User: The target is a DUF3024 domain-containing protein from Vibrio: MGLVSLLQKQIESRARAICEQRNRSLPAELGKATYEVTDNGVLFIKQHFLLDSTHCDYMLPVAKVQWDDERSAWLLSMPDESKEERWLPYPYLAQSHDLTAIMREVDKDPKSVFWDD

The starting nanobody, numbered sequentially along its chain: QVQLVESGGGLVQAGGSLRLSCAASGRTFSNYWMGWFRQAQGKEREFVATISPSGSLTYYTNSVKGRFTISRDDATNTVYLQMNSLKPEDTAIYYCAAGSPFIFKRAELEKTMDYWGQGTQVTVSS

How does it sit?

Advisor: All structures and outcomes here come from computer modelling, not laboratory measurement. In CDR2, the binder's S52, S54 and S56 hydrogen-bond to target E36. CDR3 runs along the target strand from D57 to P61, pairing backbone to backbone through F104 and R106. Binder W33, L57, Y59 and F104 gather around target M59.

User: The first trial is L57W. What happens?

Advisor: The CDR2 leucine rests on target M59. The substitution ranks worse, and the model cannot place the variant reliably. Tryptophan may be too bulky here.

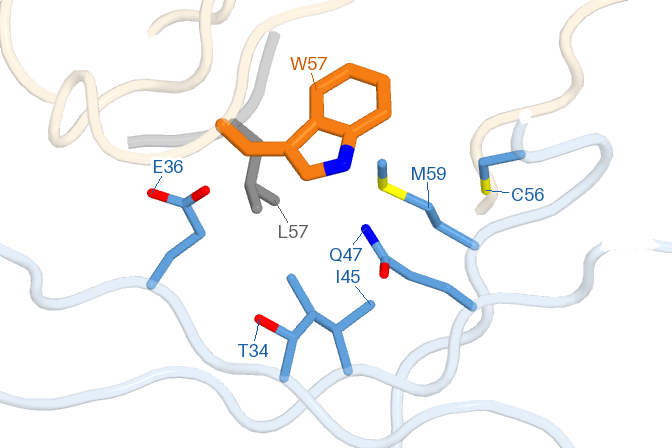
L57W near target M59, with the old side chain gray, the new one orange and target residues blue. In every panel, a dashed line is a polar contact in that particular model; the text counts only contacts that most of the models share.

User: What about S52T+F102A?

Advisor: S52 hydrogen-bonds to target E36, while F102 in CDR3 lies against target P61, P79, E85, R86 and W87. The pair is predicted to be harmful, leaving the binding mode uncertain. Removing the ring could cost packing, but either substitution may be responsible.

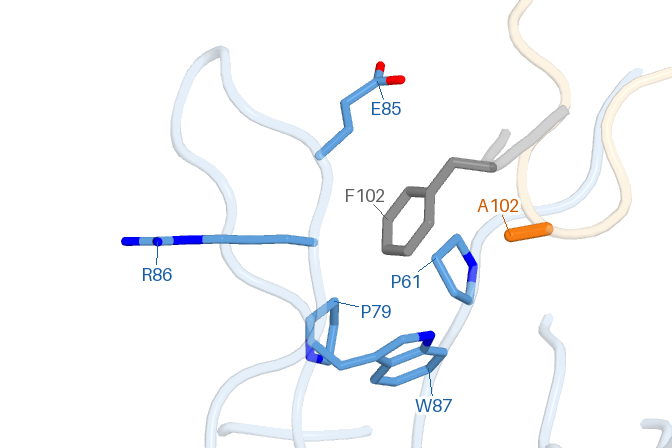
F102A overlaid on the earlier pose, with target P61, P79, R86 and W87.

User: And S54P?

Advisor: S54 bonds to target E36 through both backbone and side chain. The variant is a poorer predicted binder, with no dependable placement. Proline has neither a backbone NH nor a hydroxyl, so it probably cannot hold the carboxylate.

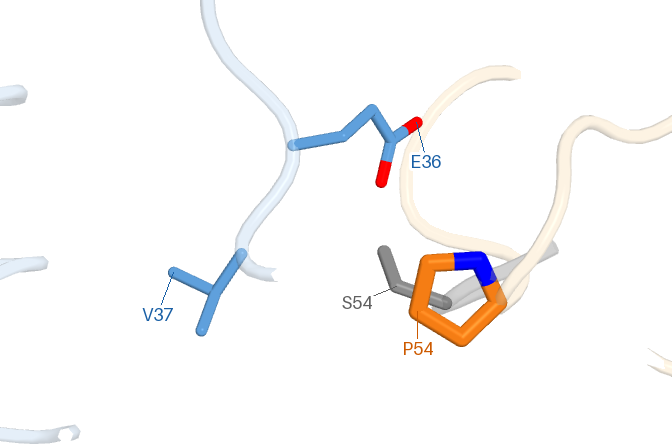
S54P beside target E36 and V37.

User: How does F102K+I103N fare?

Advisor: F102 covers the target patch around P61 and W87, and I103 touches target L60. This variant ranks far worse, and its position is unresolved. Polar side chains plausibly suit these greasy surfaces poorly, though their separate effects are unknown.

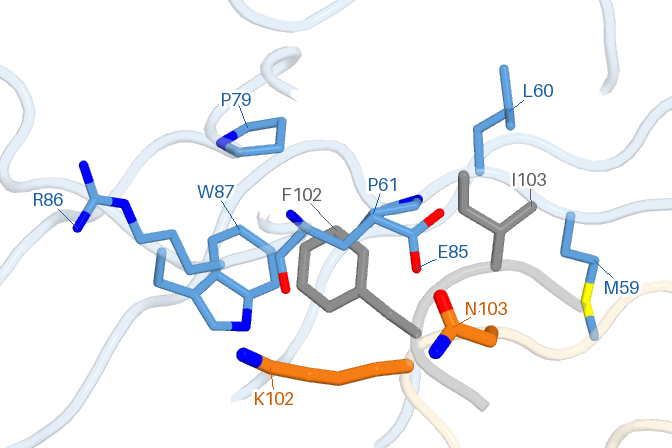
F102K+I103N overlaid on the earlier pose, with target L60, P61, P79 and W87.

User: What does G55N+Y59H do?

Advisor: In CDR2, G55 only grazes target E36, while Y59 hydrogen-bonds to target Q47 and leans on C56 and M59. Together the substitutions are predicted to destabilize the complex, and no trustworthy arrangement emerges. The loop may need glycine's flexibility, tyrosine's reach, or both.

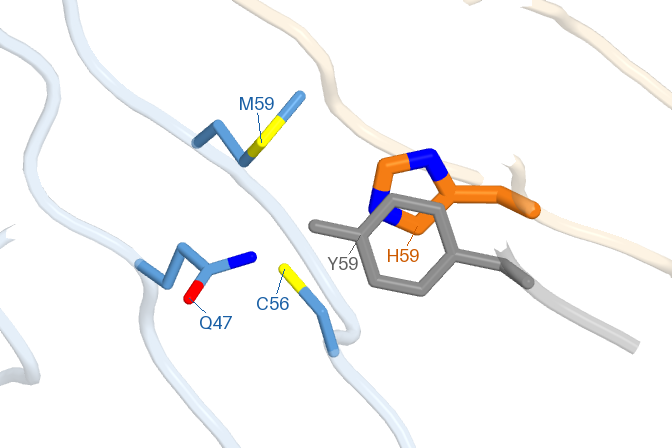
Y59H with target Q47, C56 and M59.

User: Next is R106N.

Advisor: R106 packs against and hydrogen-bonds to target H55, and holds target D57 by a salt bridge and backbone pairing. The substitution ranks better and becomes the running best. N106 makes no lasting target contact, but the binder shifts. Its W33 reaches target I45, its L57 meets T34, and its Y59 leaves Q47 and M59 to bond with the backbone of D57. Arginine may have been holding the binder in a less favorable position.

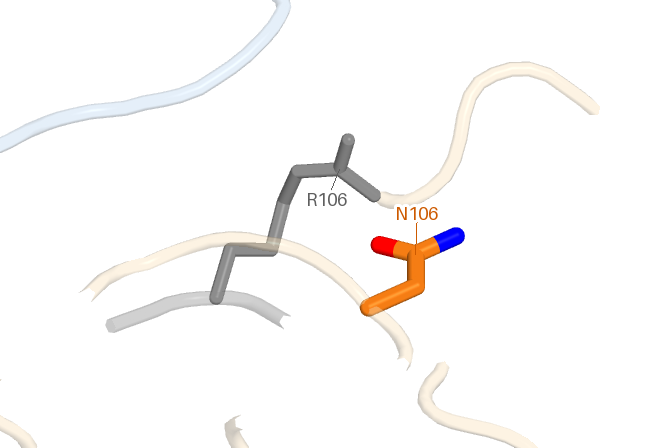
R106N, with the old binder overlaid on the new pose and no target residue near enough to draw.

User: With N106 in place, what about S52H?

Advisor: S52 sits against target E36 and hydrogen-bonds to it. Histidine is predicted to be very harmful, and the model finds no convincing fit. A ring probably crowds a space suited to a small hydroxyl.

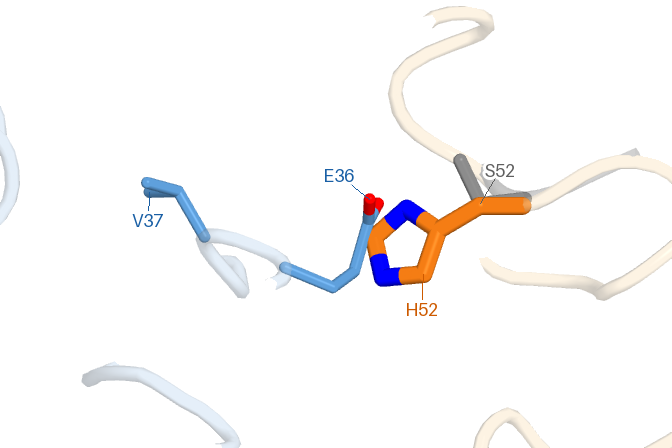
S52H overlaid on the earlier pose, beside target E36 and V37.

User: And K105P+E110A?

Advisor: Both are in CDR3, where K105 lies on target Y58 and E110 has no persistent target contact. The result is a much poorer predicted binder, without a reliable placement. Proline might distort the backbone next to the strand pairing, although E110A could also contribute.

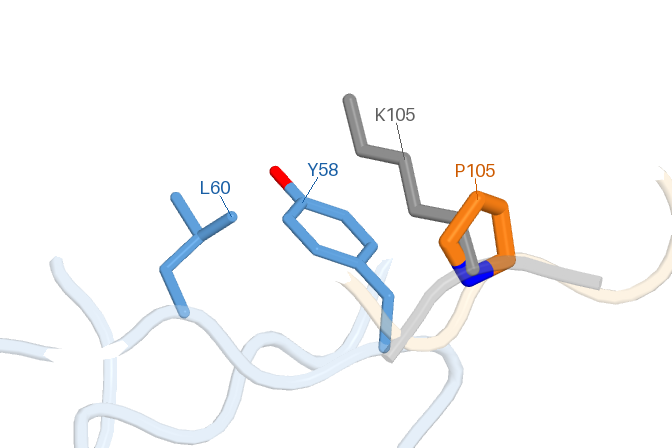
K105P near target Y58 and L60.

User: What comes of S56R+T112E?

Advisor: S56 hydrogen-bonds to target E36, and T112 in CDR3 makes no regular contact. The pair is predicted to stabilize the complex and joins the running best. R56 lies along target Y35 and bonds to its backbone, while E112 forms a salt bridge with target R86. Binder N31 also gains a hydrogen bond to target D39. Both longer side chains reach new partners, so either or both may explain the gain.

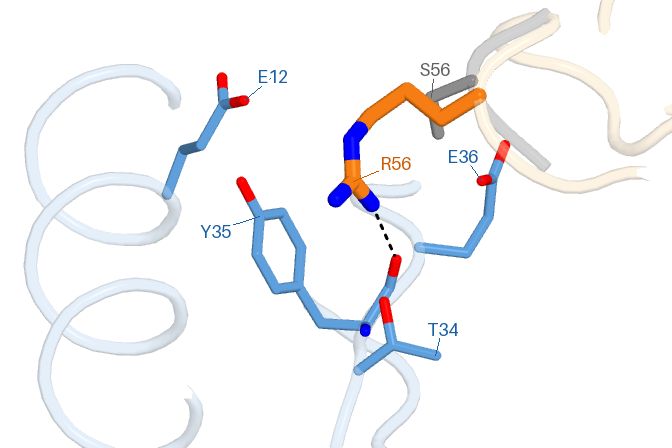
S56R with target E12, T34, Y35 and E36.

User: How about N31Y+P53R?

Advisor: N31 in CDR1 has that bond to target D39, and P53 in CDR2 rests on target E36. The variant ranks far worse. Y31 hardly reaches D39, while R53 touches E36 and T38 and forms a salt bridge with D39. Framework K65 loses a bond to the backbone of target C56. The lost bonds, or the loss of proline's rigidity, may outweigh the new charge pair.

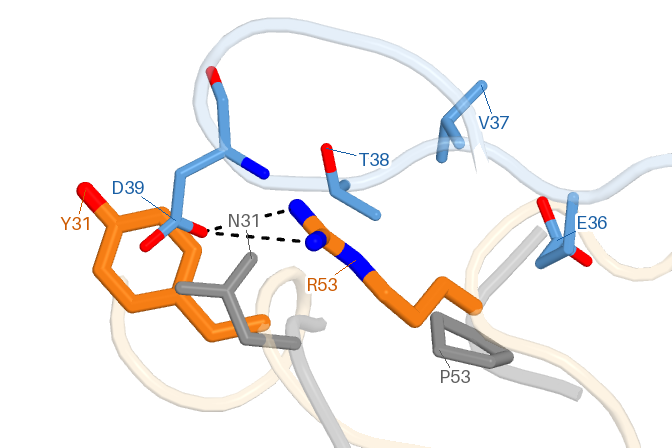
P53R+N31Y with target E36, T38 and D39.

User: What does F104W do?

Advisor: F104 packs on target M59 and pairs with its backbone. The substitution gives a better predicted binder and is carried forward. W104 keeps both interactions and also reaches target L43, I45 and P61. The larger ring likely covers this hydrophobic face of the sheet more fully.

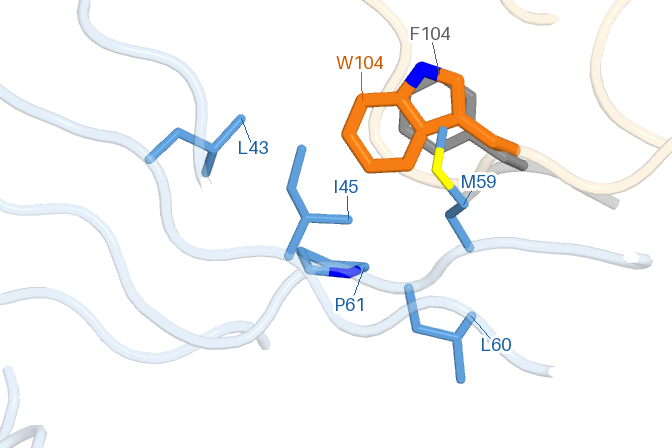
F104W with target L43, I45, M59 and P61.

User: And I103T?

Advisor: I103 now touches target L60 and E81. Threonine is predicted to be harmless, ranking about the same, so the running best keeps isoleucine. T103 still meets L60, though both it and F102 lose touch with E81. A smaller branched side chain seems sufficient.

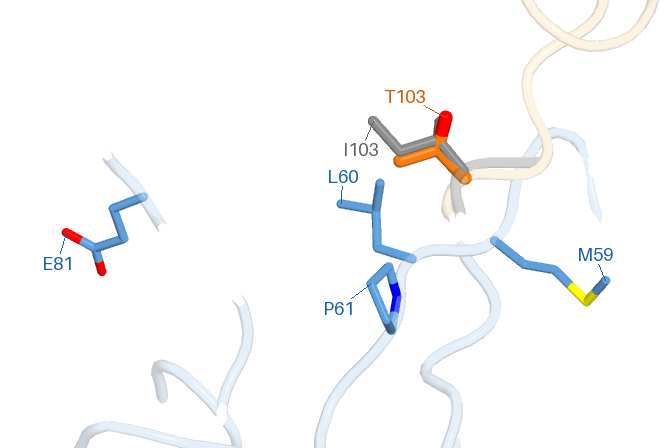
I103T near target L60 and E81.

User: What about L57W on the running best?

Advisor: Binder L57 now rests on target T34. The substitution is predicted to destabilize the complex greatly, and the binder's placement becomes uncertain. Tryptophan fares poorly in both backgrounds, suggesting limited room.

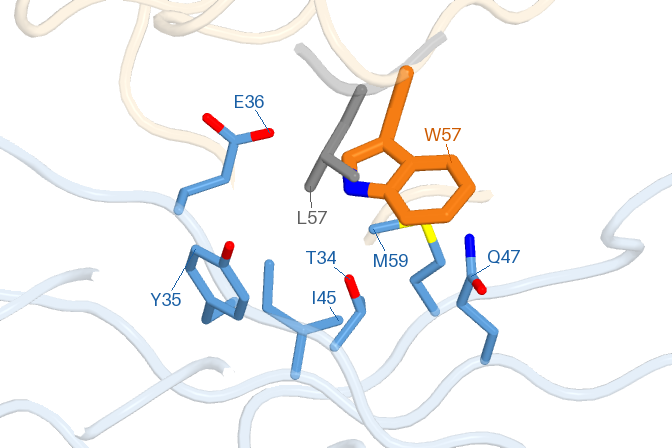
L57W near target T34, E36 and I45.

User: And F102A alone?

Advisor: F102 contacts target P61, P79, E81, R86 and W87. Alanine ranks far worse. It retains only R86 and W87, and binder I103 loses E81, although binder D114 gains a salt bridge with R86. The ring's packing, including against the prolines, appears to matter more than that added charge pair.

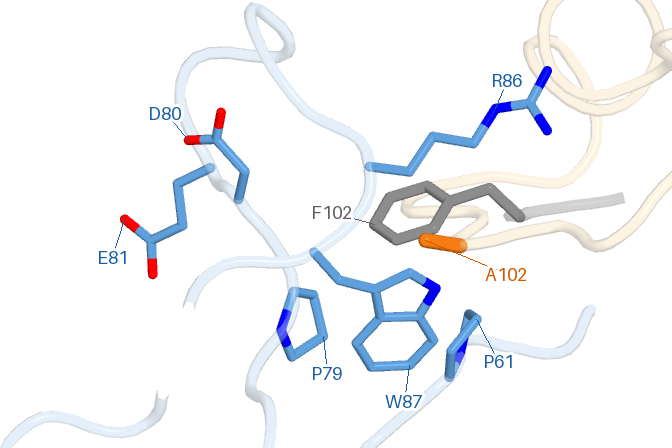
F102A with target P61, P79, E81, R86 and W87.

User: How does R56W compare?

Advisor: In the running best, R56 hydrogen-bonds to target T34 and the backbone of Y35, and packs along Y35. Tryptophan is predicted to be harmful. It preserves the Y35 interactions but drops the T34 bond. Binder F102 and I103 lose target E81, while the backbone of S100 gains a bond to target R86. Arginine's flexible, polar reach probably suits this strand better.

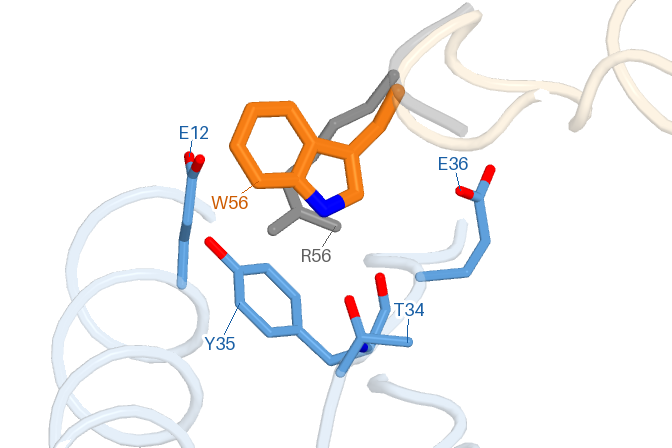
R56W with target E12, T34, Y35 and E36.

User: And W104K?

Advisor: W104 covers target L43, I45, M59 and P61 and pairs with the M59 backbone. Lysine makes a far poorer predicted binder. Those contacts vanish, and K104 ends up near the similarly charged target K83. Binder F102 also loses target P79 and E81, and Y59 loses target Y58. Lost hydrophobic packing, perhaps with repulsion, is the likely cause.

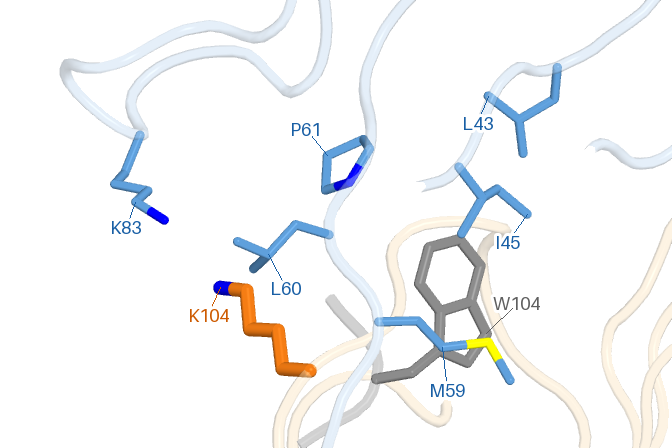
W104K with target L43, I45, M59, P61 and K83.

User: Which design is best overall, and what does this target want?

Advisor: The best carries S56R+F104W+R106N+T112E. It ranks far better than the start, and its interface is modelled with confidence: QVQLVESGGGLVQAGGSLRLSCAASGRTFSNYWMGWFRQAQGKEREFVATISPSGRLTYYTNSVKGRFTISRDDATNTVYLQMNSLKPEDTAIYYCAAGSPFIWKNAELEKEMDYWGQGTQVTVSS

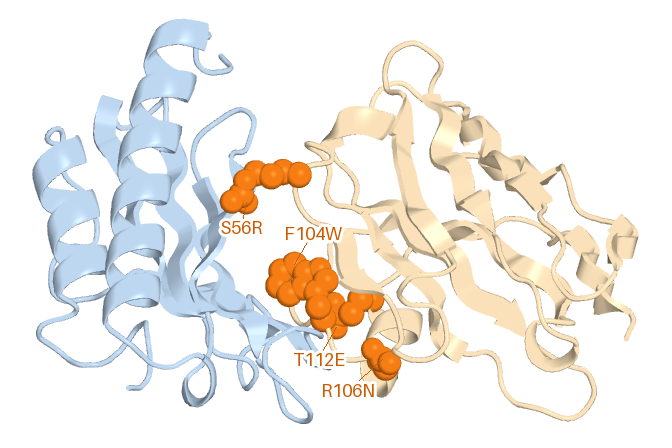
The whole final complex, with the target pale blue, the binder pale orange and side chains that differ from the start as orange spheres.

The predictions favor aromatic anchors in CDR3. Binder position 104 wants a large ring over target L43, I45, M59 and P61, with tryptophan ahead of phenylalanine. Position 102 wants its phenylalanine against target P61, P79 and W87. Between them, 103 accepts isoleucine or threonine.

In CDR2, the predictions favor serines at 52 and 54 to hold target E36, leucine at 57, and arginine at 56 along target T34 and Y35. Glutamate at 112 complements target R86, though its benefit is seen only together with R56. At 106, asparagine is preferred to arginine despite making no steady contact.

They disfavor tryptophan at 56 or 57, histidine at 52, proline at 54, alanine at 102 and lysine at 104. An added salt bridge does not guarantee a better predicted binder, particularly when packing or hydrogen bonds are lost with it.